Fitting an antibody to a charged patch on a phage portal protein

This site on a phage portal protein posed a mixed chemical problem. Acidic and basic side chains sat close together along strands and loops, with hydrophobic groups and exposed backbone among them. A binder had to cover the greasy parts while replacing the hydrogen bonds that the polar parts would otherwise make with water.

The target sequence: MSAAACILYSDVPERLLISSIRHRDGVTEADLIAFDECPFSGEITETEHGMQIAFPWPRNRTMRHAIGDWLTHHGINFTVVM

The starting antibody Fv: VH: QVQLVQSGAEVKKPGSSVKVSCKASGGTYSNYYISWVRQAPGQGLEWMGWIKLFSGKTNYAQKFQGRVIITADESSNTAYMELNSLKSEDTAVYYCAKLDQLDIRRRGGDGGAAFDIWGQGTMVTVSS VL: DIVLTQTPLSLPVSLGDQASISCRSSQSAVRKGGNTYLHWYLQKPGQSPKLLIYKVSNRYSGVPDRFSGSGSGTDFTLKISRVEAEDLGVYFCSQLGDSRPITFGAGTKLELK

Backbone model:
Amino acid sequence: MSAAACILYSDVPERLLISSIRHRDGVTEADLIAFDECPFSGEITETEHGMQIAFPWPRNRTMRHAIGDWLTHHGINFTVVM
Amino acid sequence: QVQLVQSGAEVKKPGSSVKVSCKASGGTYSNYYISWVRQAPGQGLEWMGWIKLFSGKTNYAQKFQGRVIITADESSNTAYMELNSLKSEDTAVYYCAKLDQLDIRRRGGDGGAAFDIWGQGTMVTVSS
Amino acid sequence: DIVLTQTPLSLPVSLGDQASISCRSSQSAVRKGGNTYLHWYLQKPGQSPKLLIYKVSNRYSGVPDRFSGSGSGTDFTLKISRVEAEDLGVYFCSQLGDSRPITFGAGTKLELK
């Protein structure tokens, strides 16, 4: 079962974008972004509401807390999509 | 850097099943693919399928569709490959390999979609 | 499926020789996004394969500069400028397409004369 923590690209503080690394998933060719100290890369997609970033939302509690805590630490609102 | 450690060698009878484990440890990035590749004695490499960790999405080579099941246990960071209805021609070394991005913090740009890290291999022998 | 044809299947060399290995794909290996996910691996005896070259021409970390990859479309080449003993083994090319399965060439065994 896969779930995602979804954020608006526009909600990402500029300081995180400046130090980020854009890359591509070599399997799907999805547009990815890696942030300093973030446990996962996010997948960038264009939606009707603008650019969105989706991070894994693992079943493993420790890993889930790692991504949730990182988002919360940087003041980034997210929605979990099942 | 990620390391992949596989379960030990197995001897199986025709018609049975085998399940090989691949435990990933180390590294700072974890949304990558684990692929399974086998090599019969003296032969080349044959891709069987992959699983994307944490999403659970899978893709199987047509040759193995219906016989192979690739799963992952998020809590143990372990992928599994189960091959059913074993035949003597399934005798091979089974590798798990990481398929996705190289160390992006130093390189930037696209992940290569190459098998950059391989497990040590698991010999599966199918004989009567 | 994209079939990768490697030539030669066996390449006898003397140490210090230049070696060249061909990988030809049955269809263009260029994906919709313009990338070519054509890679080269070396498998030494008794070992797992190791990545040498990714995306046609990029050397993986720690790979000596005597290894180079080139090509486009359907024709790809791995070159070794001066073969050393540690280079002996079997070389495989591989490709990854959009919705297509990953495929490998049959391998080229680099061996001493």
């Amino acid at each position: 079962m896969s779930a995602a923590a979804c954020i608006l690209y526009s909600d990402v503080p500029e300081r995180l974008l400046i130090s980020s690394i854009r890359h591509r998933d070599g399997v799907t060719e999805a547009d990815l972004i890696a942030f300093d100290e973030c446990p996962f890369s996010g997948e960038i997609t264009e939606t009707e509401h603008g650019m969105q970033i989706a991070f894994p939302w693992p079943r493993n509690r420790t890993m889930r807390h790692a991504i949730g805590d990182w988002l919360t630490h940087h003041g980034i609102n997210f929605t979990v999509v099942m | 850097q990620v390391q992949l450690v596989q379960s030990g060698a197995e001897v199986k009878k025709p018609g049975s099943s085998v399940k090989v484990s691949c435990k990933a440890s180390g590294g700072t990035y974890s949304n990558y693919y684990i692929s399974w590749v086998r090599q019969a004695p003296g032969q080349g490499l044959e891709w069987m399928g992959w699983i994307k960790l944490f999403s659970g999405k899978t893709n199987y080579a047509q040759k193995f569709q219906g016989r192979v099941i690739i799963t992952a246990d998020e809590s143990s960071n372990t992928a599994y490959m189960e091959l059913n209805s074993l035949k003597s021609e399934d005798t091979a070394v089974y590798y798990c390999a990481k398929l996705d991005q190289l160390d992006i913090r130093r390189r930037g740009g696209d992940g290569g979609a190459a098998f950059d890290i391989w497990g040590q291999g698991t010999m599966v022998t199918v004989s009567s | 499926d994209i079939v990768l044809t490697q030539t030669p299947l066996s390449l006898p060399v003397s140490l210090g020789d230049q070696a060249s290995i061909s990988c030809r794909s049955s269809q263009s290996a260029v994906r919709k996004g313009g990338n070519t996910y054509l890679h080269w691996y070396l498998q030494k005896p008794g070992q797992s394969p190791k990545l040498l070259i990714y995306k046609v021409s990029n050397r993986y970390s720690g790979v000596p500069d005597r290894f180079s990859g080139s090509g486009s479309g359907t024709d790809f080449t791995l070159k070794i400028s001066r073969v050393e003993a540690e280079d002996l083994g079997v070389y495989f090319c591989s490709q990854l397409g959009d919705s297509r399965p990953i495929t490998f060439g049959a391998g080229t065994k680099l061996e001493l004369k």

All structures were models, and every verdict on binding came from a prediction rather than a measurement. Numbering runs sequentially along each chain, without an antibody numbering scheme.

At the start, heavy-chain Tyr33 and Lys52 engaged target Asp25, while light-chain Arg31, Asn35 and Tyr37 met target Glu29. Several hydrophobic side chains surrounded target Val27. Each trial was made on the best design so far and compared with it.

The first trial, heavy-chain Leu99Arg, sent computed binding sharply down. This CDR-H3 leucine had rested against target Val27, and with arginine there was no reliable model of the complex. A long, charged side chain was probably hard to accommodate beside a nonpolar valine.

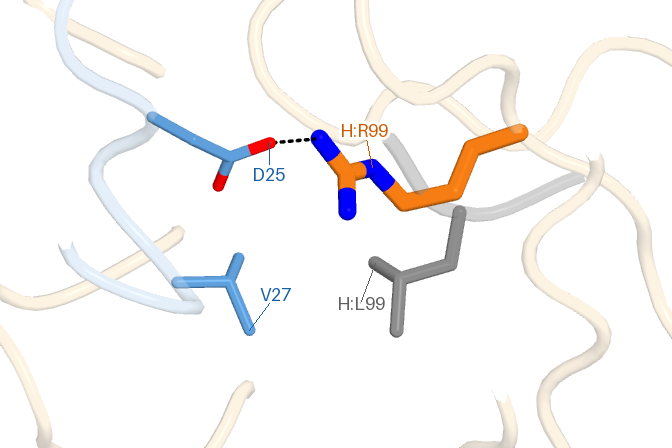
Heavy-chain Leu99Arg near target Asp25 and Val27, with the old side chain in gray, the new one in orange and the target's residues in blue. Here and below, any dashes link polar atoms that lie close in one sampled model; the text goes by what most predictions agree on, which may be fewer bonds.

Heavy-chain Phe54Met + light-chain Leu96Phe left computed binding about level. In CDR-H2, Phe54 had touched target Phe40, Pro58 and Met63, whereas methionine reached only Met63. The new CDR-L3 phenylalanine kept leucine's contact with target Val27. Elsewhere, heavy-chain Gln101 gained a hydrogen bond to target Asp25, and the losses included heavy-chain Asp110's salt bridge to target Arg24. Both positions stayed hydrophobic, which may explain the tolerance, but the pair was not kept.

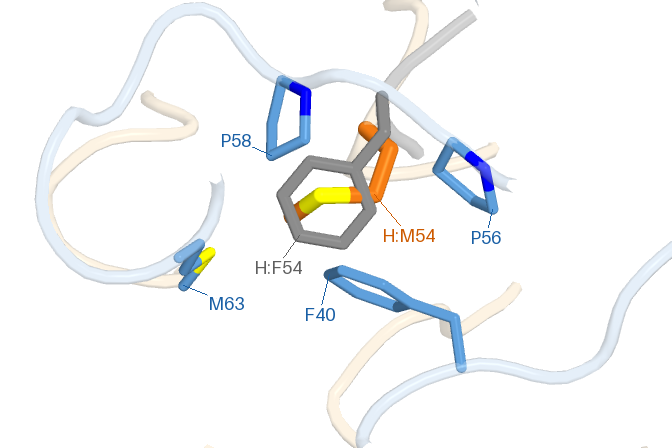
Heavy-chain Phe54Met with target Phe40, Pro56, Pro58 and Met63.

With heavy-chain Gly109Arg, the design was expected to bind much as before. The CDR-H3 glycine had made a backbone-to-backbone hydrogen bond with target Arg22, while arginine's backbone bonded to target His23 instead. Heavy-chain Gly111 also lost its bond to target Arg24. The loop seemed able to rearrange at little cost, and glycine stayed.

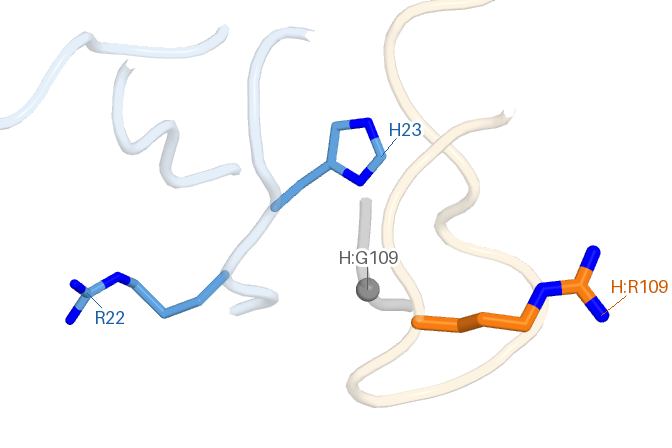
Heavy-chain Gly109Arg with target Arg22 and His23.

Light-chain Pro101Val was expected to give a stronger binder and became the best design so far. Neither residue at this CDR-L3 position touched the target consistently. However, neighboring light-chain Arg100 now lay against target Val27 and Thr28, while heavy-chain Leu99 lost contact with Val27. Removing proline's backbone constraint may have let the loop settle differently.

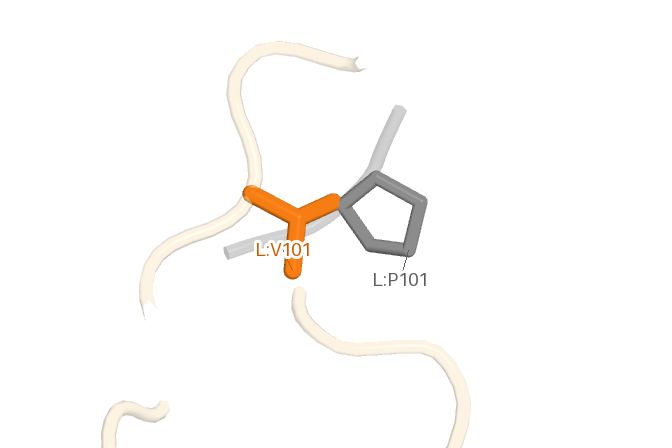
Light-chain Pro101Val, with no target residue close enough to be drawn.

Computed binding hardly moved with light-chain Gly33Lys. The CDR-L1 glycine had hydrogen-bonded to target Glu29 through its backbone. Lysine lay against Glu29 and bonded to that residue's backbone, but also brought positive charge near target Arg24. Gain and repulsion may have cancelled, and the replacement was dropped.

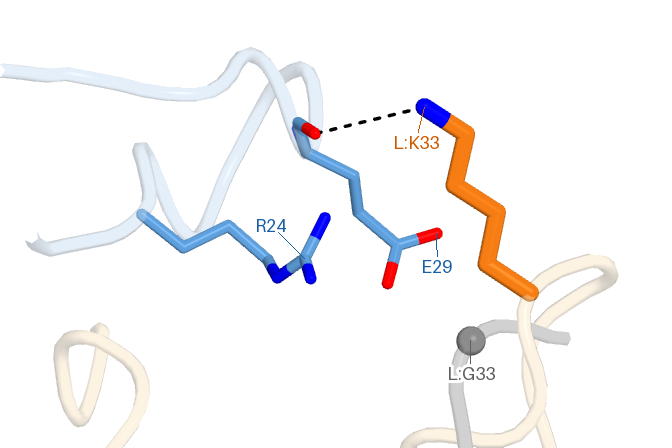
Light-chain Gly33Lys with target Arg24 and Glu29.

Heavy-chain Tyr33Phe was expected to make a weaker binder. The CDR-H1 ring still contacted target Asp25 and Val27, but the hydrogen bond to Asp25 disappeared with the hydroxyl. A partly covered carboxylate needs donors, so that loss was the likely cause, despite a new contact between heavy-chain Ile104 and target His23.

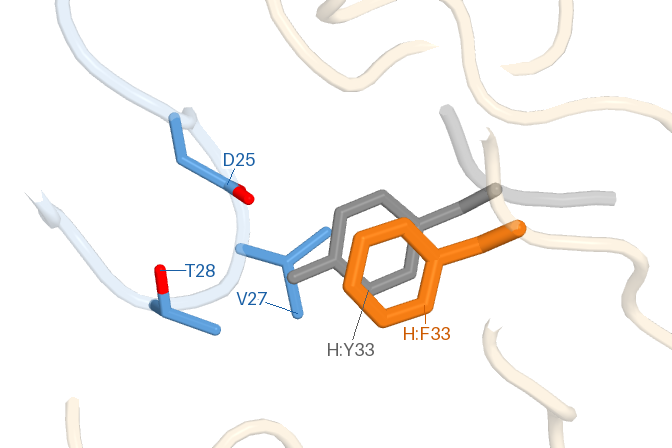
Heavy-chain Tyr33Phe with target Asp25, Val27 and Thr28.

Light-chain Gly33Val made no real difference to computed binding. Valine exchanged glycine's backbone hydrogen bond to target Glu29 for side-chain contact with Arg24 and Glu29. Together with the lysine result, this suggested a position with room to spare but little to gain. Glycine remained.

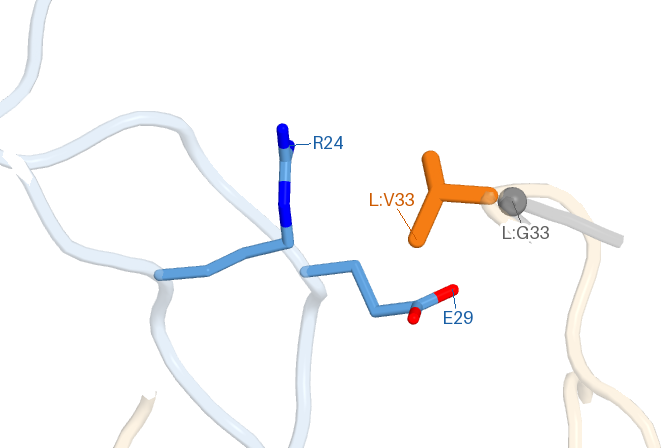
Light-chain Gly33Val with target Arg24 and Glu29.

After heavy-chain Gln101Ser, computed binding was essentially unchanged. The CDR-H3 glutamine had leaned on target Asp25 and used its own backbone to hydrogen-bond with target His23. Serine only grazed the stretch from His23 to Gly26, so those contacts appeared dispensable. It was not adopted.

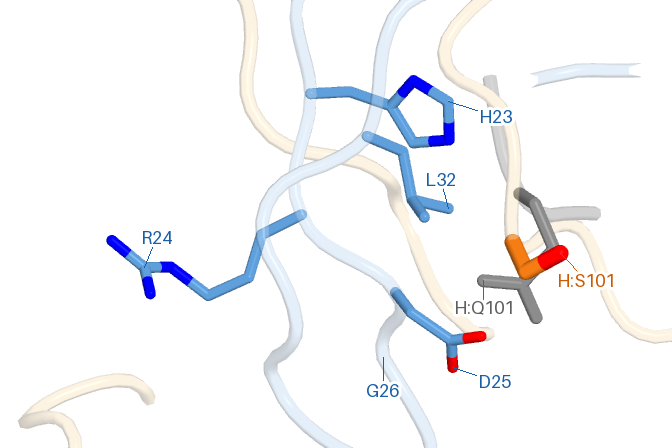
Heavy-chain Gln101Ser with target His23, Arg24, Asp25, Gly26 and Leu32.

Light-chain Asp98Asn also left computed binding about where it was. The CDR-L3 aspartate had placed negative charge near target Glu29, and neutral asparagine made only slight contact there. Any repulsion was perhaps already screened by water or nearby positive charge, and aspartate stayed.

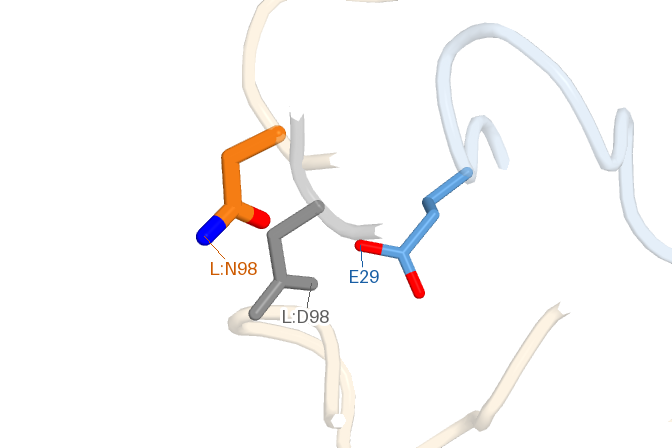
Light-chain Asp98Asn with target Glu29.

Light-chain Arg31Leu was expected to be a far weaker binder. From CDR-L1, arginine had formed a salt bridge with target Glu29 and hydrogen bonds to the backbone of target Gly26 and Val27. Leucine could supply neither the charge nor those donors, which probably explains why the model no longer settled on a trustworthy binding arrangement.

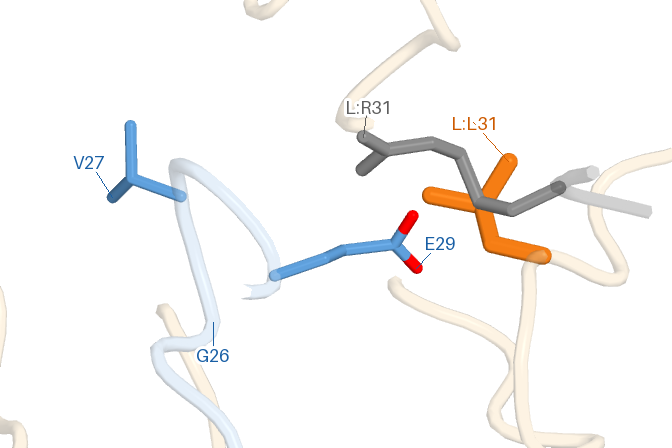
Light-chain Arg31Leu with target Gly26, Val27 and Glu29.

Heavy-chain Leu102Gly raised computed binding and was carried forward. The CDR-H3 leucine had pressed against target His23, which glycine merely brushed. The contacts alone did not explain the gain, though less bulk or a more flexible backbone may have helped the loop fit.

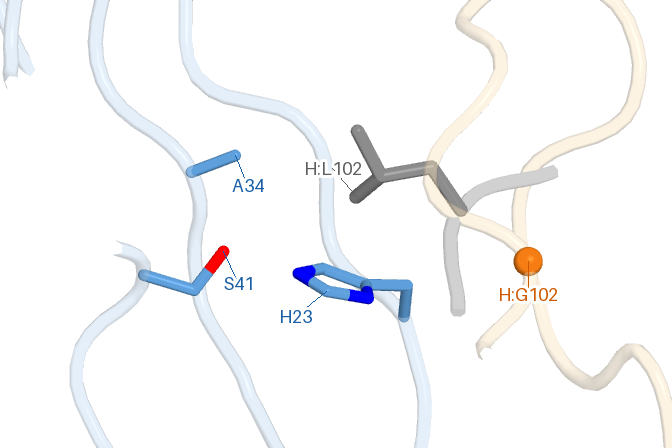
Heavy-chain Leu102Gly with target His23, Ala34 and Ser41.

Computed binding fell steeply with light-chain Tyr37Met. The CDR-L1 tyrosine had lain against target Gly26 and Glu29. Methionine kept only the Glu29 contact, and light-chain Gly33 lost its hydrogen bond to that residue. A flexible chain may have supported this corner less well than a flat, rigid ring.

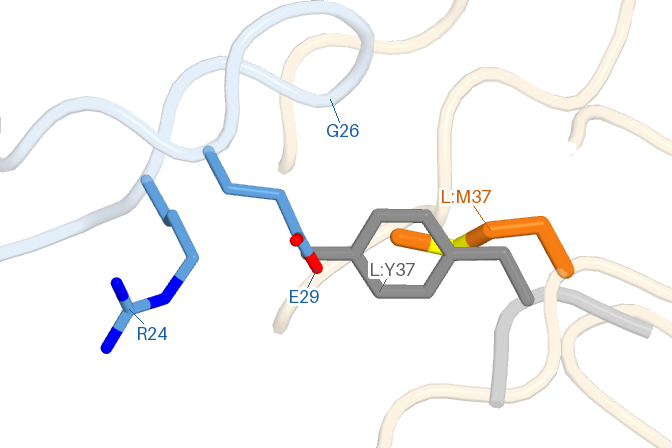
Light-chain Tyr37Met with target Arg24, Gly26 and Glu29.

Heavy-chain Phe54Leu + light-chain Tyr37Phe was expected to yield a weaker binder. Leucine touched target Phe40 and Pro56 but gave up Pro58 and Met63, and Phe37 kept Glu29 but lost Gly26. Heavy-chain Asn31 also lost its hold on target Phe40, Ser41 and Pro56. Poorer coverage of this hydrophobic patch was a plausible cause, although the trial could not separate the replacements.

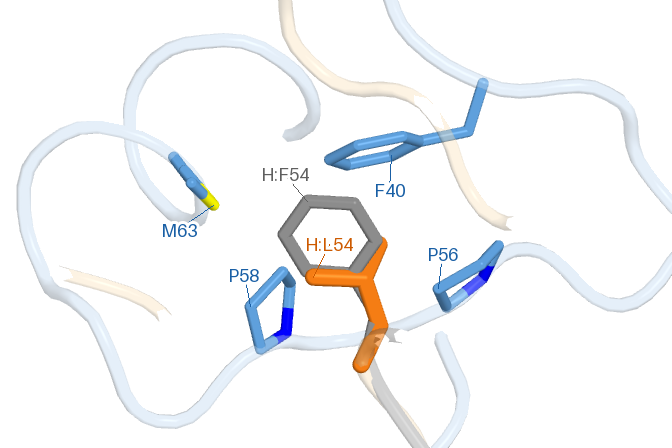
Heavy-chain Phe54Leu with target Phe40, Pro56, Pro58 and Met63.

With heavy-chain Ser30Asn + light-chain Tyr37Phe, computed binding went up, giving a new best design so far. In CDR-H1, serine had scarcely reached target Pro39, whereas asparagine hydrogen-bonded to its backbone and lay against target Phe40. Heavy-chain Tyr29 shifted from target Pro39 toward His23 and Ser41, and heavy-chain Phe54 added target Pro56. The closer heavy-chain fit may have helped, but neither replacement was tested alone. Light-chain Phe37, like methionine, lost the Gly26 contact and the neighboring Gly33 hydrogen bond, so methionine's failure more likely reflected the missing ring.

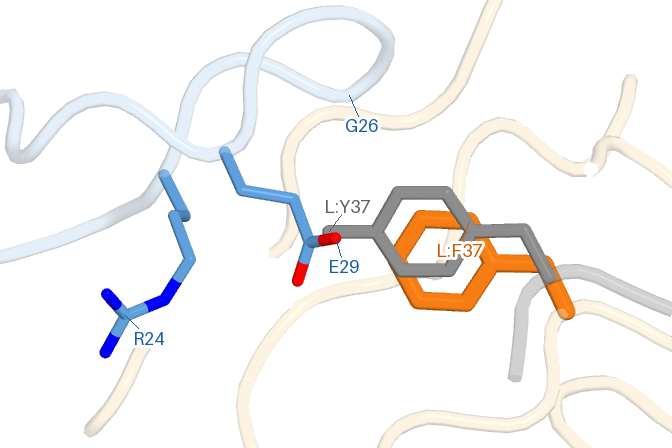
Light-chain Tyr37Phe with target Arg24, Gly26 and Glu29.

Heavy-chain Gln101Asp brought a large drop in computed binding. Glutamine had by now been bonding backbone to backbone with target Arg24 while resting on Asp25. Aspartate made no lasting contact, and heavy-chain Asp110 lost its salt bridge to Arg24. Since serine had been tolerated earlier, negative charge near target Asp25 was a likelier cause than the shorter side chain.

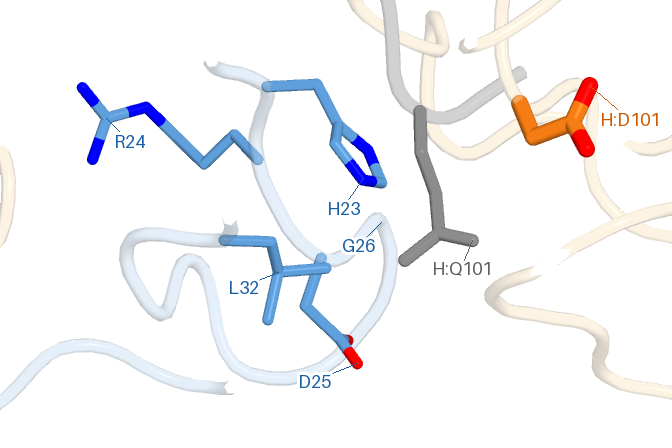
Heavy-chain Gln101Asp with target His23, Arg24, Asp25, Gly26 and Leu32.

The best design overall carried heavy-chain Ser30Asn + Leu102Gly and light-chain Tyr37Phe + Pro101Val. It was expected to be a much stronger binder than the start, and its interface was modelled with confidence.

The final sequence: VH: QVQLVQSGAEVKKPGSSVKVSCKASGGTYNNYYISWVRQAPGQGLEWMGWIKLFSGKTNYAQKFQGRVIITADESSNTAYMELNSLKSEDTAVYYCAKLDQGDIRRRGGDGGAAFDIWGQGTMVTVSS VL: DIVLTQTPLSLPVSLGDQASISCRSSQSAVRKGGNTFLHWYLQKPGQSPKLLIYKVSNRYSGVPDRFSGSGSGTDFTLKISRVEAEDLGVYFCSQLGDSRVITFGAGTKLELK

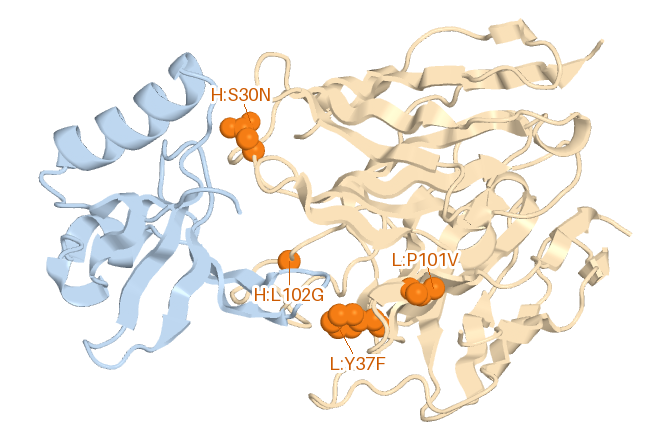
The final complex, with the target in pale blue, the binder in pale orange and side chains that differ from the start as orange spheres.

Overall, the predictions favored donors and positive charge facing the target's carboxylates: heavy-chain Tyr33 with its hydroxyl at Asp25, alongside the untested Lys52, and light-chain Arg31 at Glu29, supported by an aromatic ring at light-chain position 37. The target patch around Phe40 and Met63 appeared to suit a large hydrophobic residue such as heavy-chain Phe54, with Asn30 and Asn31 bonding to nearby target backbone. Valine at light-chain position 101 and glycine at heavy-chain position 102 were favored, probably for loop shape. The replacements to avoid were arginine at heavy-chain position 99 beside target Val27, aspartate at heavy-chain position 101 beside target Asp25, and those that stripped away the hydroxyl, arginine or ring serving the two target carboxylates.